Side-chain replacements in a minibinder for a ribonuclease P protein

The target is the protein component of ribonuclease P from Chloroflexota, part of the enzyme that trims precursor tRNAs.

Target sequence: MKRQYRLRQNSDFQRVRREGKSNASPLMVLAFLRNKLDYSRFGFVVNKRLGKATQRNRIKRRMREATRLRTAQIKSGFDVIFIARQPINEASYSDIERFLEKLLKESELLEPGSK

Starting binder, 83 residues: HKTFEELWEENEELFLEFNRKYSAEFHEEFMRIVEEGHAQARAEGTGGNVEFDLSDELSEQFMALDEGYFRQSIEYVERRLRQ

The site spans the target's sheet and flanking helices, including a nonpolar patch around Phe13, Val29 and Ile83, a strand at Phe44 to Val46, and many basic side chains. The binder meets it with three helices and a short strand. All structures and outcomes here are computed predictions, not measurements. Each design makes replacements in the running best, initially the starting binder.

Design 1. Gly48Gln/Asp66Trp is predicted to be very harmful. In the binder's third helix, Asp66 loses its salt bridge to target Arg85, and the tryptophan lies against target Ser22, Ala31 and Ile83. The loop glutamine makes little contact. The binder adopts a different pose, so the damage is hard to localize.

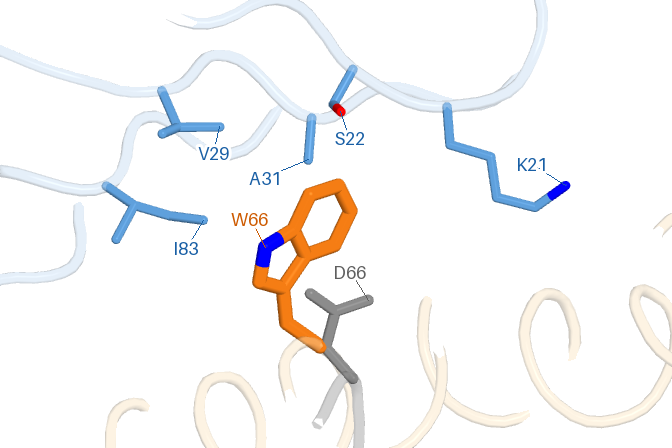
Asp66Trp, with the old binder laid onto the new pose, shows the old side chain in gray, the new in orange and target residues including Ser22, Ala31 and Ile83 in blue. Each close-up shows one of several predicted models, with close polar atoms joined by dashes; some don't hold up in repeat predictions, and the text doesn't count them.

Design 2. Phe52Leu/Phe70Ile is predicted to stabilize the complex and becomes the running best. On the binder's strand, Leu52 keeps the backbone hydrogen bonds to target Phe44 and Val46 but no longer reaches Phe13. In the third helix, Ile70 rests against target Arg85, which the phenylalanine only grazed. That closer fit may outweigh the lost ring contact.

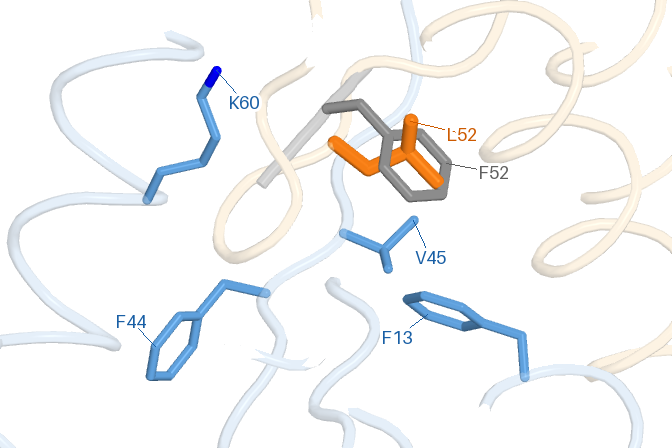
Phe52Leu is shown with target Phe13, Phe44 and Val45.

Design 3. Arg20Ala/Leu54Asp is predicted to destabilize the complex. The alanine removes a second-helix salt bridge to target Glu106. Just past the binder's strand, Asp54 gives up leucine's packing against target Val45 and Asn47 and its backbone bond to Val46. A carboxylate probably suits that partly nonpolar spot poorly, though either loss could matter.

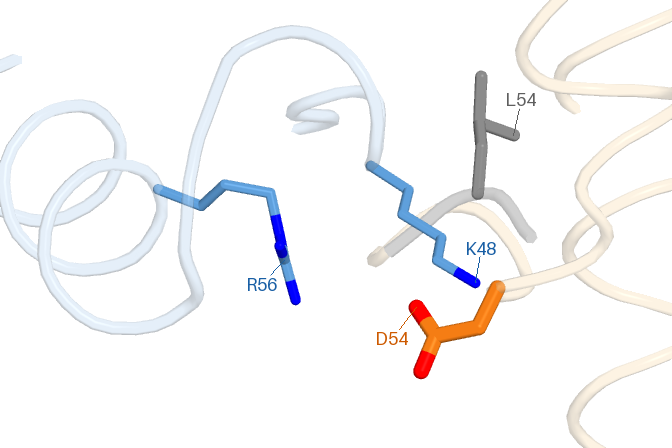
Leu54Asp is shown with target Lys48 and Arg56, the old binder laid onto the new pose.

Design 4. The pair Val34Met/Val50Leu is predicted to do considerable harm. In the second helix, Met34 keeps target Phe13 and Val45 but loses Ile83. Binder loop residue 50 moves toward target Phe13 and Ile81, losing its backbone bond to Phe44. Both replacements remain hydrophobic, so size or shape may be the problem.

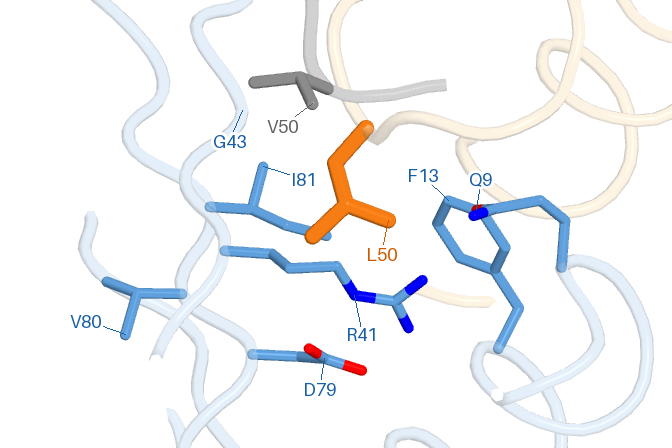
Val50Leu is shown with target Phe13, Gly43 and Ile81, the old binder laid onto the new pose.

Design 5. Strong destabilization is predicted for Ala39Val/Tyr69Leu. Binder position 39 loses a marginal contact with target Asn10, and Leu69, in the third helix, only skims target Ala24, where the tyrosine rested. These modest changes do not explain so large an effect.

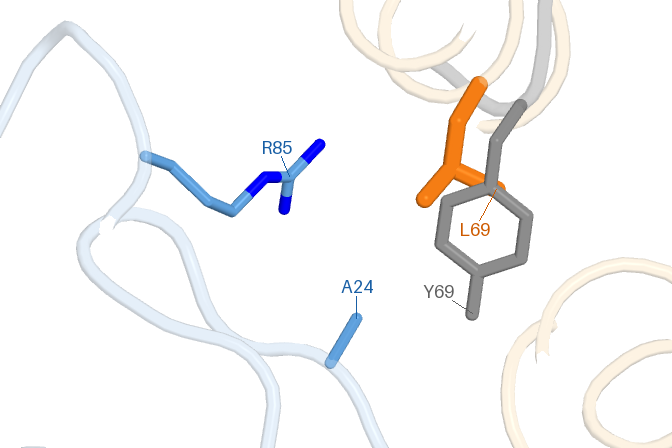
Tyr69Leu appears with target Ala24 and Arg85.

Design 6. Glu12Trp/Asn49Thr/Asp53Ile is predicted to be highly harmful. Binder Glu12 loses its salt bridge to target Lys102, and binder Asp53 its bridges to target Arg56 and Lys60, while loop position 49 stays peripheral. Tryptophan and isoleucine still touch the target, but nonpolar contact is probably a poor substitute for charge pairing here.

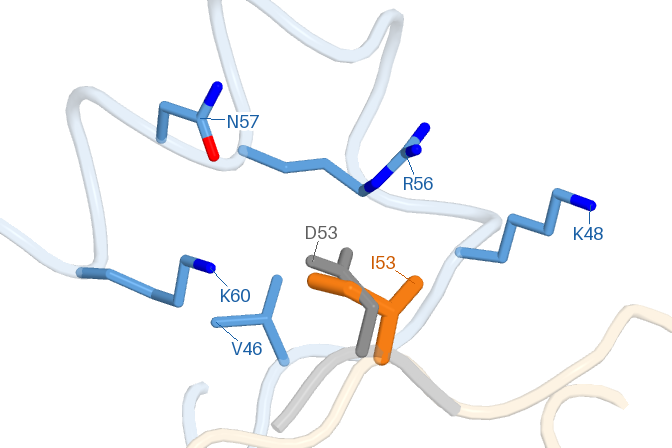
Asp53Ile appears with target Val46, Lys48, Arg56 and Lys60.

Design 7. With Leu16Arg/Arg42Leu/Ser59His, the complex is predicted to be much less stable. In the second helix, Arg16 still touches target Glu106, but binder Arg20 loses its bridge there, and position 42 remains marginal. In the third helix, His59 trades serine's hydrogen bond to the target's Lys48 backbone for contact with Arg49, perhaps because the ring cannot fit as closely.

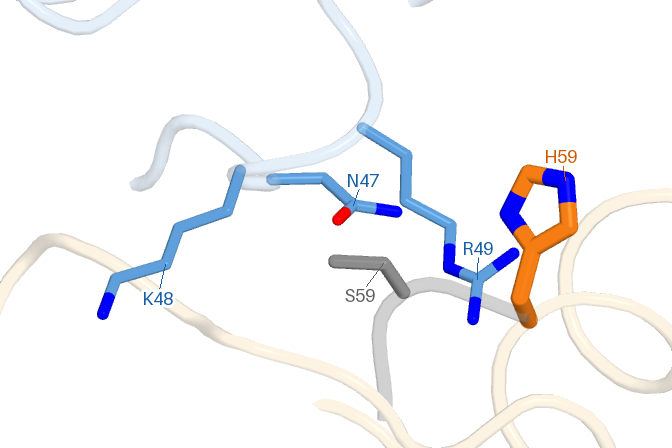
Ser59His is drawn with target Asn47, Lys48 and Arg49.

Design 8. Phe30Tyr/Val50Gly is predicted to be helpful, and both replacements carry forward. In the second helix, Tyr30 sits on target Val29 as phenylalanine did. Binder Gly50 sheds valine's packing but keeps the backbone bond to target Phe44 and adds one to Leu7. Glycine's flexibility may let the loop approach both backbones.

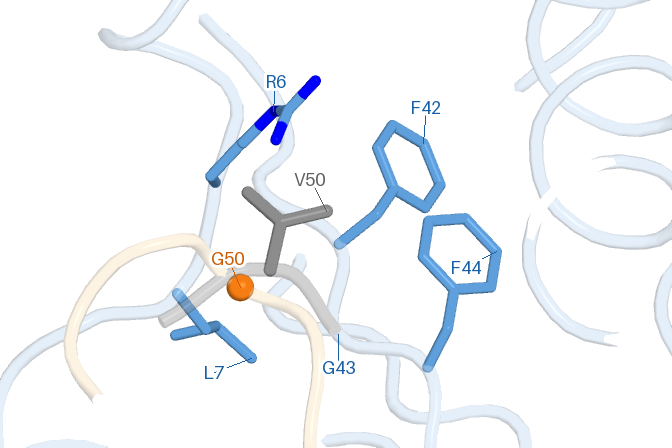
Val50Gly is drawn with target Arg6, Leu7 and Phe44.

Design 9. Ser23His/Glu51Gln is predicted to be harmless but no improvement, so the running best stands. In the second helix, His23 gains a hydrogen bond to target Ser22. On the binder's strand, Gln51 turns a salt bridge to target Arg64 into a hydrogen bond. The gain and loss may cancel.

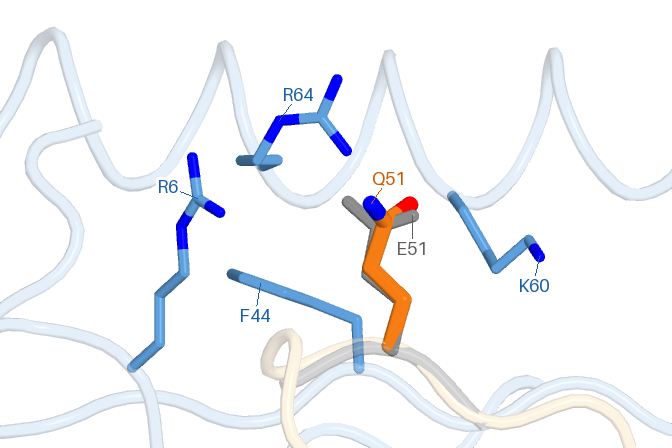
Glu51Gln is shown with target Phe44, Lys60 and Arg64.

Design 10. Leu16Lys/His27Ser/Met31Trp is predicted to destabilize the complex severely. Binder Lys16 gains a salt bridge to target Glu106, but Ser27 loses histidine's hydrogen bonds to target Ser22 and the backbone of Val16, Arg17, Gly20 and Lys21. Binder Trp31 leaves methionine's place against target Val16, Ala31 and Ile81, and the pose shifts. Together, these changes probably unseat the second helix.

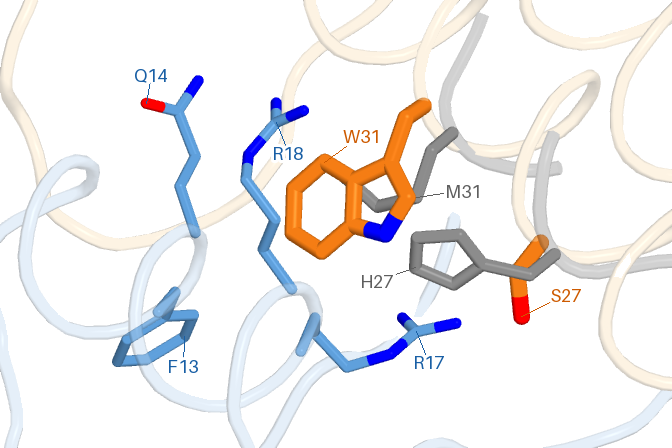
His27Ser/Met31Trp is shown with target Gln14, Arg17 and Arg18, the old binder laid onto the new pose.

Design 11. Little change is predicted for Glu9Asp/His38Ala/Glu44Ser, which is not carried forward. Binder Asp9 keeps the salt bridge to target Arg98, and position 44 stays off the interface. Late in the second helix, Ala38 loses hydrogen bonds to target Arg8 and Asn10 but still touches Phe13, suggesting that those bonds are dispensable.

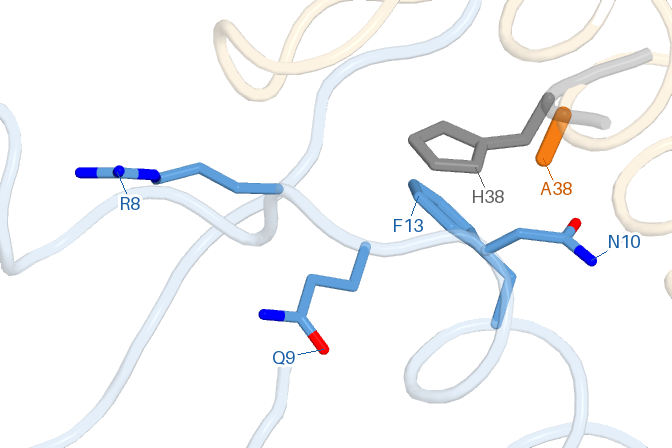
His38Ala appears with target Arg8, Gln9, Asn10 and Phe13.

Design 12. Met31Leu/Ala39Leu is predicted to be harmful. Binder Leu31 retains target Arg17 and Ala31 but loses Val16 and Ile81, while Leu39, further along the same helix, gains contact with target Asn10. Branched leucine may lack the reach of flexible methionine.

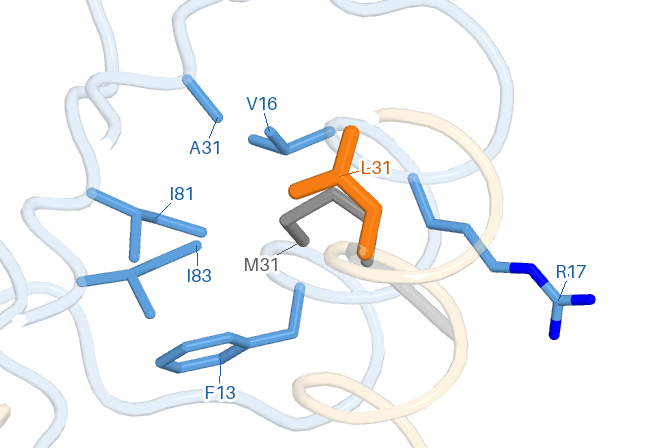
Met31Leu appears with target Val16, Arg17, Ala31 and Ile81.

Design 13. Phe26Ile/Tyr30Phe is predicted to be neutral, leaving the running best in place. In the second helix, Ile26 loses contact with target Ser22, Asn23 and Ala24, while binder Phe30 still meets target Val29. Neither the ring at 26 nor the hydroxyl at 30 appears essential.

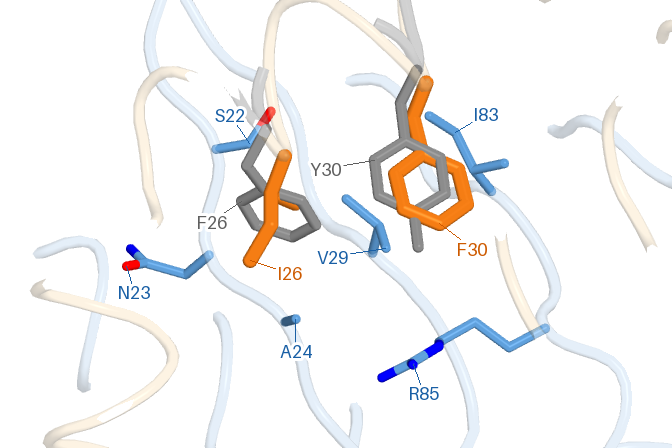
Phe26Ile/Tyr30Phe is drawn with target Ser22, Asn23, Ala24 and Val29.

Design 14. Glu5Arg/Tyr30Leu/Leu52Phe is predicted to stabilize the complex, giving a new running best. In the first helix, Arg5 forms a salt bridge to target Asp95, although it also approaches the like-charged Arg98. Binder Leu30 touches target Ile83 as well as Val29, and binder Phe52 regains target Phe13. Any of these could contribute.

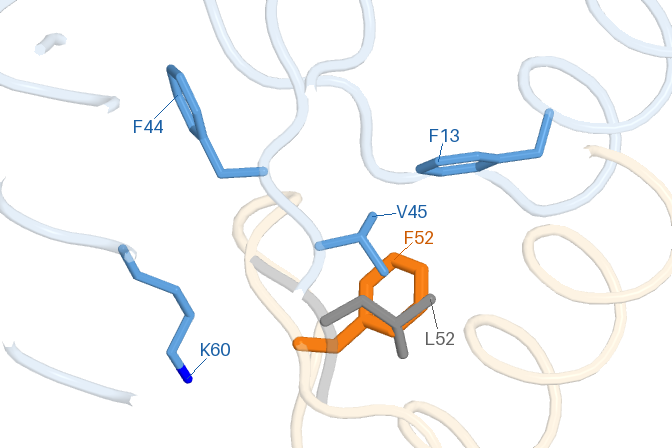
Leu52Phe is drawn with target Phe13, Phe44 and Val45.

Design 15. A harmful effect is predicted for Ser23Asp/Gly50Ile. Binder position 23 still only brushes target Ser22. In the binder's loop, Ile50 adds packing against target Arg6, Phe42 and Gly43 but loses the backbone bond to Leu7. As with valine and leucine here, a bulky side chain may prevent that close approach.

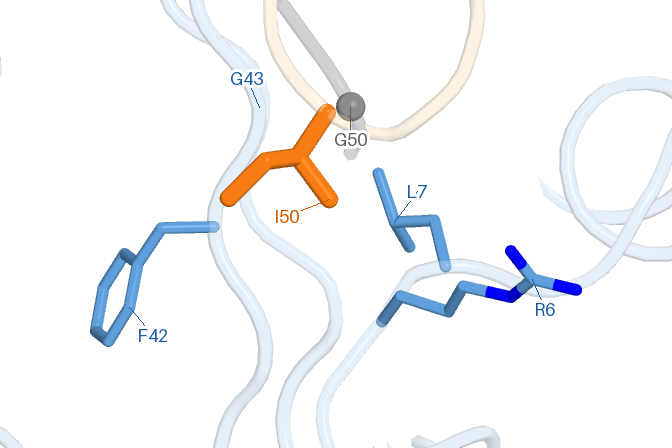
Gly50Ile is shown with target Arg6, Leu7, Phe42 and Gly43.

Design 16. Glu12Lys/Phe52Tyr/Leu54Gln is predicted to be very harmful. The binder cannot be placed reliably, so its new contacts are unknown. Plausibly, lysine repels target Lys102, the glutamate's former partner, while tyrosine and glutamine bring polar groups to the nonpolar surface around target Phe13 and Val45.

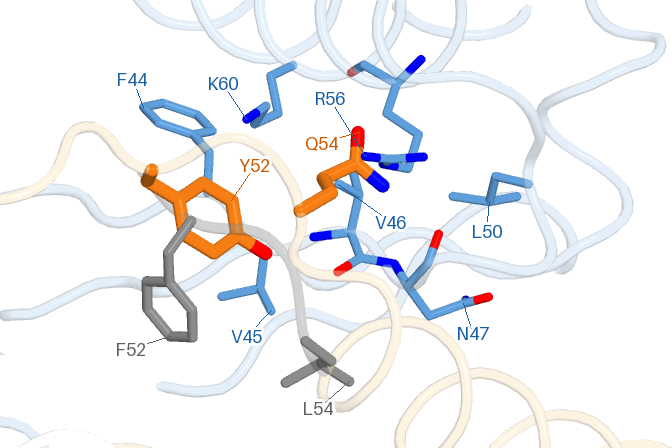
Phe52Tyr/Leu54Gln is shown with target Phe44, Val45, Val46 and Asn47, the variant laid onto the earlier design's pose.

The best overall is design 14, predicted to form a far more stable complex than the starting binder. It differs from the start by Glu5Arg/Phe30Leu/Val50Gly/Phe70Ile, position 52 having returned to phenylalanine.

Final sequence: HKTFRELWEENEELFLEFNRKYSAEFHEELMRIVEEGHAQARAEGTGGNGEFDLSDELSEQFMALDEGYIRQSIEYVERRLRQ

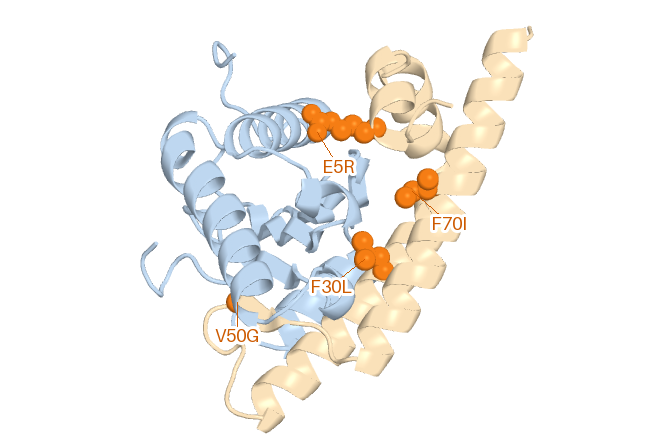
The final complex shows the target in pale blue, the binder in pale orange and side chains that differ from the start as orange spheres.

Because replacements always come in groups, preferences at single positions are inferences. The predictions favor a binder strand paired with target Phe44 and Val46, with glycine at binder position 50, phenylalanine or leucine at 52, and leucine at 54. In the second helix, they favor His27 for hydrogen bonds, Met31 for nonpolar reach, Val34, and leucine or an aromatic ring at 30. Positions 23, 26 and 38 look more tolerant. In the third helix, they favor a small hydrogen-bonding serine at 59 and isoleucine at 70.

Around this core, the predictions favor acidic binder residues at 12, 53 and 66 facing the target's basic side chains, and arginines at 5 and 20 facing target Asp95 and Glu106. They disfavor removing those acids, adding bulk at binder position 50, changing the shape of residue 31, or putting a polar side chain at 54.